# Antibody Fv mutations against a winged helix protein

The target was a winged helix DNA-binding domain-containing protein from Actinomycetes, possibly a single domain of a longer protein.

Target sequence: MDDADINPIIHQLMNFRVCGLLRRVDQAQFSALRDTLQVSDATLSKHIKSLIRVGYVSASKVANKERADSRRIMWLTLTPAGRKAFDSHIRALRQIADQWS

Starting Fv: VH: EVQLQESGPSLVKPSQTLSLTCSVTGDSSSLLVLSWIRKFPGNKLEYMGYIFDDGDAEYHPSLKSRISITRDTSKNQYYLQLNSVTTEDTATYYCASDPGDVWGAGTTVTVSS VL: DIVLTQSPATLSVTPGDSVSLSCRASQSISSQLHWYQQKSHESPRLLIKYASESLSGIPSRFSGSGSGTDFTLSINSVETEDFGMYFCQQRLSDTETFGGGTKLEIK

The two are predicted to dock like this:
Amino acid sequence: MDDADINPIIHQLMNFRVCGLLRRVDQAQFSALRDTLQVSDATLSKHIKSLIRVGYVSASKVANKERADSRRIMWLTLTPAGRKAFDSHIRALRQIADQWS
Amino acid sequence: EVQLQESGPSLVKPSQTLSLTCSVTGDSSSLLVLSWIRKFPGNKLEYMGYIFDDGDAEYHPSLKSRISITRDTSKNQYYLQLNSVTTEDTATYYCASDPGDVWGAGTTVTVSS
Amino acid sequence: DIVLTQSPATLSVTPGDSVSLSCRASQSISSQLHWYQQKSHESPRLLIKYASESLSGIPSRFSGSGSGTDFTLSINSVETEDFGMYFCQQRLSDTETFGGGTKLEIK
């Protein structure tokens, strides 16, 4: 019954790619996403922040115990809301594709 | 668990800068975003802006020319500056987590000559 | 700008009644809507996030529904402690806005 609608946040290509990758795993490091997507830290960080603000991604930062630097390891997870929104967005895209076949 | 408390002057003269502090106590490890919200007389709420834990801030367009939100990680404090205030800036100011499941108690600021 | 219209402006009920509060957005905001309660001399209290997600510590009589432009906060069997102001907030973009509020008062 529920008409799946295009999610304007997830429809942005980078957001879509991030959500798609996170949908396949329990969690991922920021650096792993960055390397897989082949984007800069700044570009990925902007999209991750946007996804955090809308509640689709959650982040936790873990201090590097070796004290070589103060950088933290950022772990990213698709939230239950993010998972639901991504799956609904995929259904909407499939409905559009079926409409024209 | 995290607690938030606003502090600052209760009275500011027109054209001056309003400066408020949000002090964070408790376990702040989950506080990724800190927001500032104000409530005008008449119960109207206005979202002012937010700041991420790395210092990246965003502001409501109507305030962007005169607002600044910053933080000091060593003090677990966040700051709001609002320049060139008028009597229309009289309000109760809150800091809150994002989403707003934790709020400070609020601090009332009157702008008056 | 996304305008949120809350209705009714005031709702007078007897404890034990079940009520629904409406929030309508001027354009689709997907499920990017939060509900807050604010009693006199208190800070706002988050009741429901992302249209329908419950929070620990919030009584189960509060529930949210809706998506797109039409959203509802439901209170099953209103208790005396539930009287006060209720606000919706949209978060689709960096220009977040609040609705004008609904006052829930005792009849």
């Amino acid at each position: 019954m529920d008409d799946a609608d295009i999610n304007p946040i997830i429809h942005q290509l980078m957001n879509f790619r991030v959500c798609g990758l996170l949908r396949r795993v329990d969690q991922a490091q920021f650096s792993a996403l960055r390397d897989t997507l082949q984007v800069s830290d700044a570009t990925l960080s902007k999209h991750i922040k946007s996804l955090i603000r809308v509640g689709y991604v959650s982040a936790s930062k873990v201090a590097n115990k070796e004290r070589a630097d103060s950088r933290r390891i950022m772990w990213l997870t698709l939230t239950p809301a993010g998972r639901k929104a991504f799956d609904s967005h995929i259904r909407a895209l499939r409905q559009i594709a079926d409409q024209w076949s | 668990e995290v607690q938030l408390q606003e502090s600052g002057p209760s009275l500011v003269k027109p054209s001056q800068t309003l400066s408020l502090t949000c002090s964070v106590t408790g376990d702040s490890s989950s506080l990724l975003v800190l927001s500032w919200i104000r409530k005008f007389p008449g119960n109207k709420l206005e979202y002012m802006g937010y700041i991420f834990d790395d210092g990246d801030a965003e502001y409501h367009p109507s305030l962007k020319s005169r607002i600044s939100i910053t933080r000091d990680t060593s003090k677990n404090q966040y700051y709001l500056q609002l320049n060139s205030v008028t009597t229309e800036d009289t309000a109760t100011y809150y800091c809150a987590s994002d989403p707003g499941d934790v709020w400070g108690a609020g601090t009332t600021v009157t702008v008056s000559s | 700008d996304i305008v949120l219209t809350q209705s009714p402006a005031t709702l007078s009920v007897t404890p034990g009644d079940s009520v629904s509060l409406s929030c309508r957005a001027s354009q689709s905001i997907s499920s990017q809507l939060h509900w807050y309660q604010q009693k006199s001399h208190e800070s706002p209290r988050l009741l429901i996030k992302y249209a329908s997600e419950s929070l620990s510590g919030i009584p189960s009589r509060f529930s949210g529904s809706g998506s797109g432009t039409d959203f509802t906060l439901s209170i099953n069997s209103v208790e005396t402690e539930d009287f006060g102001m209720y606000f919706c907030q949209q978060r689709l973009s960096d220009t977040e806005t609040f609705g004008g509020g609904t006052k829930l008062e005792i009849k």

The site spanned the target's N-terminal stretch from D3 to I9, a helix carrying K49, I52, R53 and V54, the loop at G55 and Y56, the strand running to K61, and A81 on another helix. HC and LC denote the antibody's heavy and light chains, each numbered sequentially rather than by an antibody scheme. All structures and binding outcomes here were computed, and none was measured.

## LC R to H at position 91

The first mutant changed R to H at position 91 in CDR-L3. LC R91 had hydrogen-bonded to the backbone of target R53, despite the nearness of their positive charges. Histidine was predicted to weaken binding greatly.

LC H91 kept the backbone bond and added packing and further hydrogen bonding with target R53, but the pose shifted and HC Y47 lost its bond to that arginine. The rearrangement may have cost more than the local contacts returned.

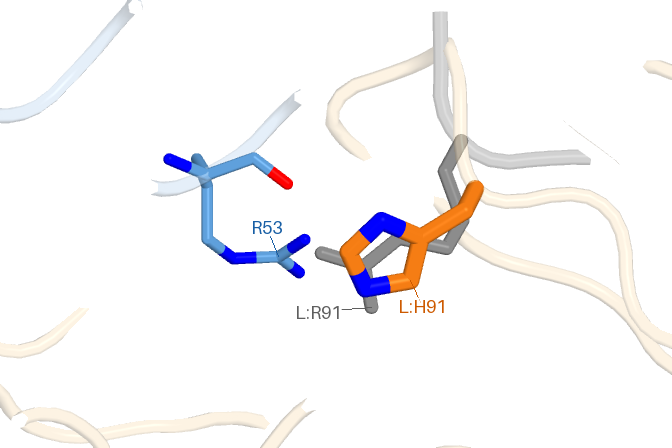
LC R to H at position 91 beside target R53, with the old side chain gray, the new one orange and target residues blue. Here and below, any dashes link polar atoms that lie close in one sampled model; only those that persist from model to model count as bonds in the text.

## HC D to Q at position 54

In CDR-H2, HC D54 formed a salt bridge with target K49. With D to Q at position 54, the Fv was predicted to bind far more weakly than the starting design.

The mutant could not be placed reliably on the target. Glutamine is longer and uncharged, so losing the charge pair was a plausible cause.

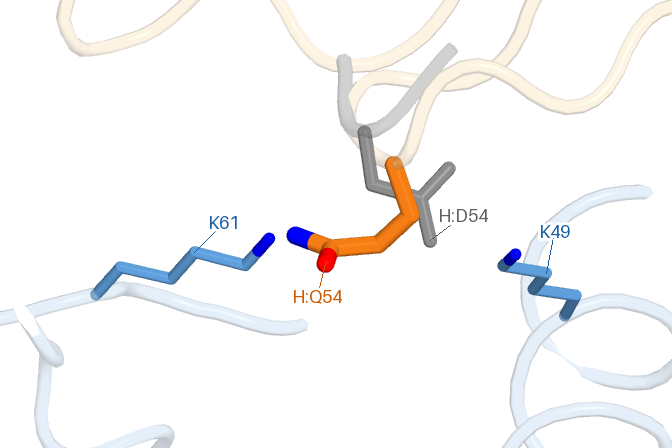
HC D to Q at position 54, overlaid on the earlier pose, with target K49 and K61.

## LC S to N at position 30

LC S30, in CDR-L1, only grazed target N7 and P8. Changing S to N at position 30 left predicted binding about the same.

The asparagine found no consistent partner, and LC Y50 lost its hydrogen bond to the target G55 backbone. This peripheral swap between small polar residues seemed to matter little.

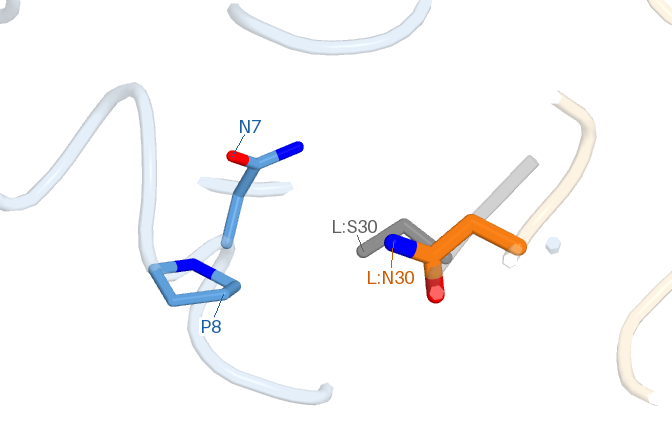
LC S to N at position 30 near target N7 and P8.

## LC R to I at position 91

R to I at position 91 put a branched hydrocarbon where the LC arginine had bonded to the target R53 backbone. A large weakening of binding was predicted.

No dependable pose emerged. As with histidine, removing the like-charge pairing brought no benefit, perhaps because the arginine's reach and shape helped seat the loop.

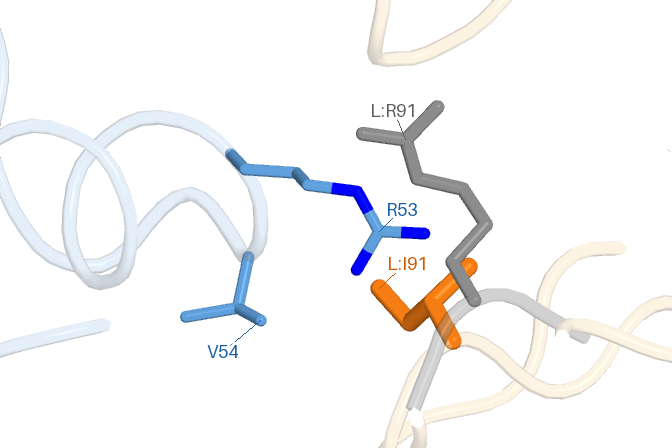
LC R to I at position 91 with target R53 and V54.

## HC P to Q at position 99, LC S to N at position 30 and LC R to L at position 91

This mutant combined three mutations. HC P99 in CDR-H3 had no lasting target contact, LC S30 brushed target N7 and P8, and LC R91 bonded to the target R53 backbone. Together, the substitutions were predicted to leave binding essentially unchanged.

HC Q99 now bonded to the target R53 backbone and LC N30 to that of target I6, while LC L91 only skimmed target V54. LC Q32 shifted from target V54 toward Y56, and LC Y50 traded packing against V54 for a bond to its backbone and contact with A81. The glutamine may have taken over the arginine's role, although no mutant isolated that effect. The starting Fv remained the best design so far.

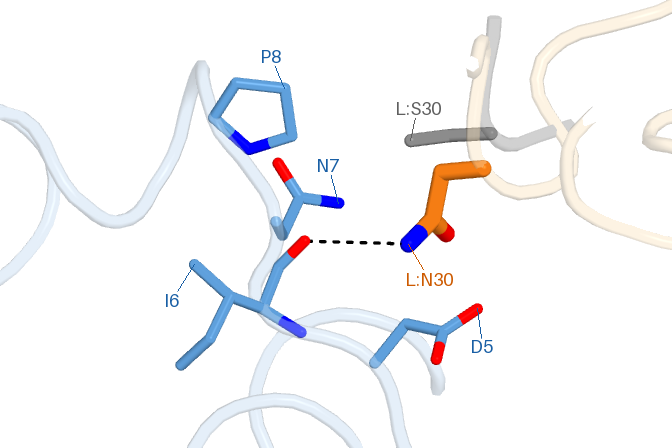
LC S to N at position 30 with target D5, I6, N7 and P8.

## LC E to T at position 53

LC E53 in CDR-L2 lay in slight contact with target A81. E to T at position 53 made no appreciable difference to predicted binding.

The threonine had no persistent contact, while LC Y50 gained a bond to the target V54 backbone. This position probably sat too near the rim to contribute much.

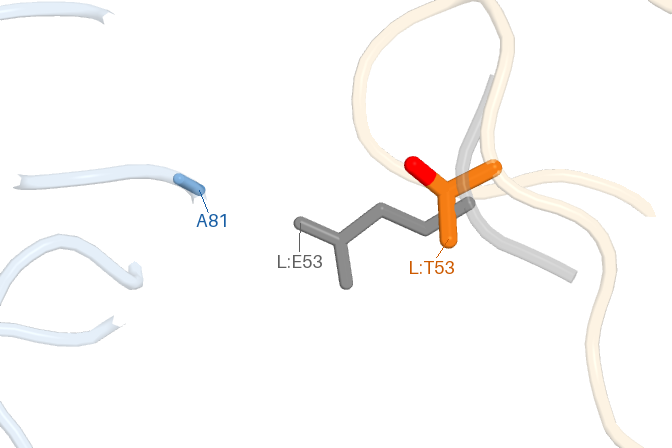
LC E to T at position 53 near target A81.

## LC Y to T at position 50

LC Y50, also in CDR-L2, rested against target V54 and G55 and bonded to the G55 backbone. The mutant with Y to T at position 50 was predicted to bind more weakly.

Threonine contacted only target A81. LC Q32 gained packing with target Y56, but LC R91 lost its bond to the target R53 backbone. The short side chain probably could not cover the end of the helix as the ring had.

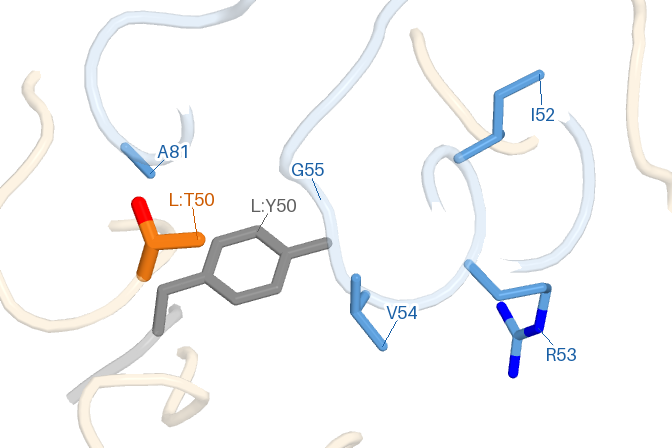
LC Y to T at position 50 with target I52, R53, V54, G55 and A81.

## HC P to Q at position 99, LC S to N at position 30 and LC E to I at position 96

Here the mutations at HC P99, which lacked a stable contact, and LC S30, which grazed target N7 and P8, were joined by E to I at position 96. LC E96, in CDR-L3, had formed a salt bridge with target R53. The combination was predicted to strengthen binding and became the best design so far, with all three mutations carried forward.

LC N30 packed against target P8, HC Q99 lightly met target I52 and G55, and LC I96 just reached target R53. LC Y50 gained target A81 but lost its V54 packing and G55 bond. These contacts did not clearly explain the gain, and no single mutation could be credited. In this design, target R53 had another acidic partner in LC D94.

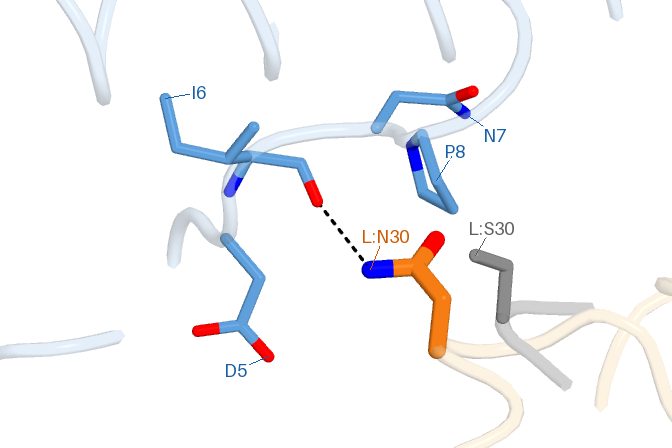
LC S to N at position 30 alongside target D5, I6, N7 and P8.

## LC N to W at position 30

N to W at position 30 enlarged the LC residue lying against target P8. It was predicted to weaken binding sharply relative to the best design so far.

Tryptophan spread across target D5, I6, N7 and P8, while LC L92 lost contact with target I9. The bulky ring may have pushed this segment away from CDR-L3, which neither serine nor asparagine was large enough to do.

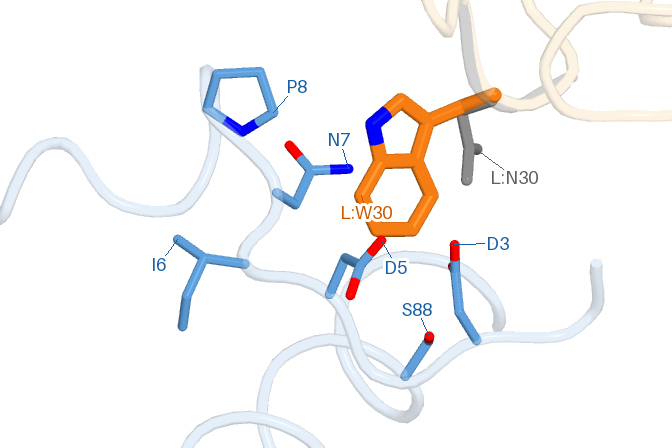
LC N to W at position 30, with the earlier binder overlaid on the new pose, near target D3 and D5 through P8.

## LC D to E at position 94

LC D94 in CDR-L3 formed a salt bridge with target R53. Lengthening it, D to E at position 94, left predicted binding roughly level, and the mutation was not kept.

Glutamate made only faint contact with the arginine. Perhaps the retained negative charge sufficed without a close bridge.

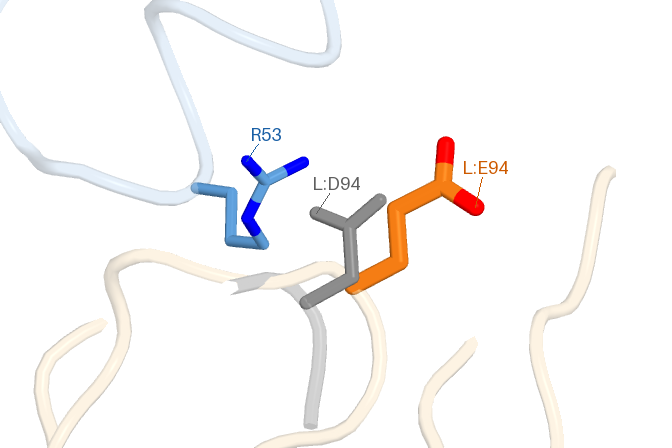
LC D to E at position 94 beside target R53.

## HC V to Y at position 33

HC V33 in CDR-H1 scarcely reached target I52. With V to Y at position 33, the Fv was predicted to bind more tightly, making this the best design so far.

Tyrosine packed against target I52 and R53 and bonded to the R53 backbone, a bond LC R91 now gave up. LC I96 settled against target R53, and LC Y50 regained its bond to target G55. The ring probably filled space that valine had left open while delivering a hydroxyl to the backbone.

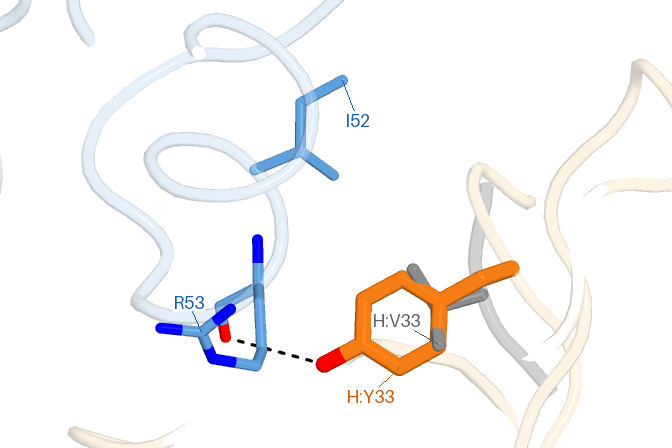
HC V to Y at position 33 with target I52 and R53.

## HC Y to Q at position 50, LC Q to Y at position 32 and LC R to Q at position 91

Before these mutations, HC Y50 in CDR-H2 lay against target R53. LC Q32 in CDR-L1 contacted target V54 and hydrogen-bonded to its backbone and to target Y56, and LC R91 bonded to target R53 through its own backbone. The triple mutant was predicted to bind much more weakly.

Its pose was too uncertain to interpret. Lost aromatic packing or crowding by the new tyrosine could have contributed, but the effects were inseparable.

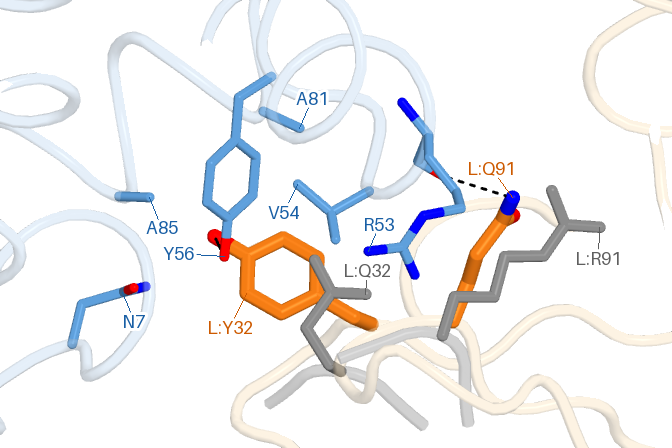
LC Q to Y at position 32 and R to Q at position 91, with target residues including R53, V54 and Y56.

## LC D to E at position 94, alongside HC Y33

D to E at position 94 was tried again, with HC Y33 now present and LC D94 still bridging to target R53. Predicted binding hardly moved, so aspartate stayed.

Glutamate again only brushed the arginine, suggesting that the exact geometry of this pair was not critical.

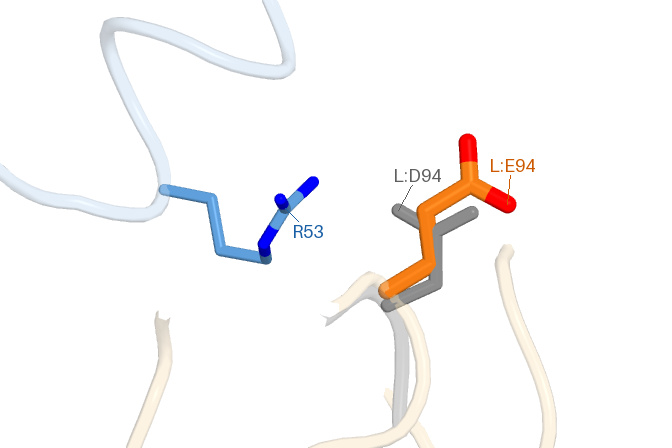
LC D to E at position 94 next to target R53.

## LC Q to L at position 32

Q to L at position 32 removed the LC amide that touched target V54 and bonded to its backbone and to target Y56. This mutation was predicted to strengthen binding and was carried into the best design so far.

Leucine packed against both target V54 and Y56 without either hydrogen bond. A compact nonpolar side chain likely suited this hydrophobic patch better than an amide, which must shed water to be buried.

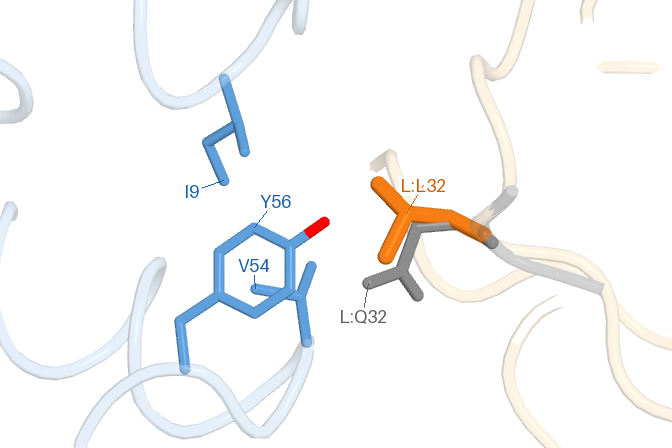
LC Q to L at position 32 with target I9, V54 and Y56.

## HC Y to R at position 33, F to W at position 52 and D to F at position 56

HC Y33 lay against target I52 and R53 and bonded to the R53 backbone. In CDR-H2, HC F52 covered target K49 and I52, and HC D56 formed a salt bridge with K49. Replacing all three was predicted to weaken binding severely.

HC R33 kept only packing against target R53, HC W52 retained the phenylalanine's partners, and HC F56 hardly met target K49. HC Y50 lost target R53 and LC N30 lost target N7, although LC R91 regained its backbone bond to R53. Adding positive charge and removing an acid near this basic helix probably hurt, but no mutation was tested alone.

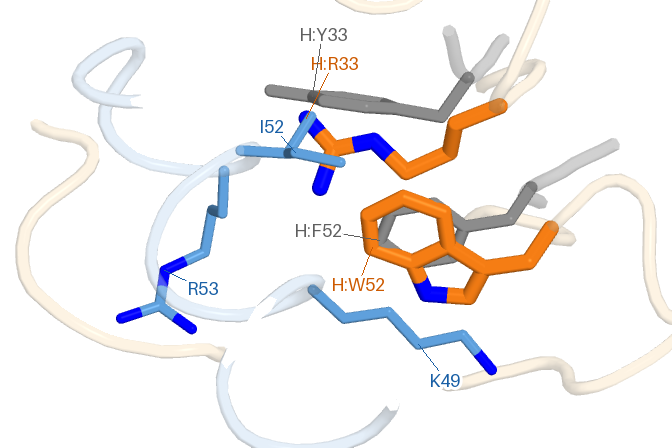
HC F to W at position 52 and Y to R at position 33 with target K49, I52 and R53.

## The final design and what the target favored

The best design overall carried HC Y33 and Q99 with LC N30, L32 and I96. It was predicted to bind far more tightly than the starting Fv, with a confidently modelled interface.

Final Fv: VH: EVQLQESGPSLVKPSQTLSLTCSVTGDSSSLLYLSWIRKFPGNKLEYMGYIFDDGDAEYHPSLKSRISITRDTSKNQYYLQLNSVTTEDTATYYCASDQGDVWGAGTTVTVSS VL: DIVLTQSPATLSVTPGDSVSLSCRASQSINSLLHWYQQKSHESPRLLIKYASESLSGIPSRFSGSGSGTDFTLSINSVETEDFGMYFCQQRLSDTITFGGGTKLEIK

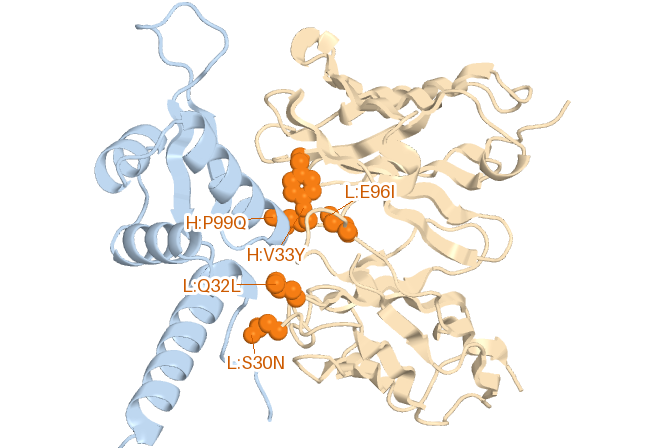
The final complex, with the target pale blue, the binder pale orange and side chains that differ from the start shown as orange spheres.

The predictions favored enclosing target I52 and R53 with aromatic residues: HC Y33, which also bonded to the R53 backbone, together with HC Y50 and F52. CDR-L3 completed the enclosure with backbone hydrogen bonds from LC residues 91 to 93, an acid at 94 and isoleucine at 96. Acidic CDR-H2 residues matched the target's lysines, with HC D54 and D56 facing K49 and HC D53 facing K61, though only D54 was tested alone. Target V54, G55 and Y56 were best served by leucine at LC 32 and tyrosine at LC 50, and the N-terminal stretch by a small polar residue at LC 30 beside LC L92.

The predictions argued against neutralizing HC D54, shrinking LC Y50, placing a bulky ring at LC 30, or replacing LC R91 by itself. Extra contacts were no guarantee of tighter predicted binding when neighboring ones were displaced.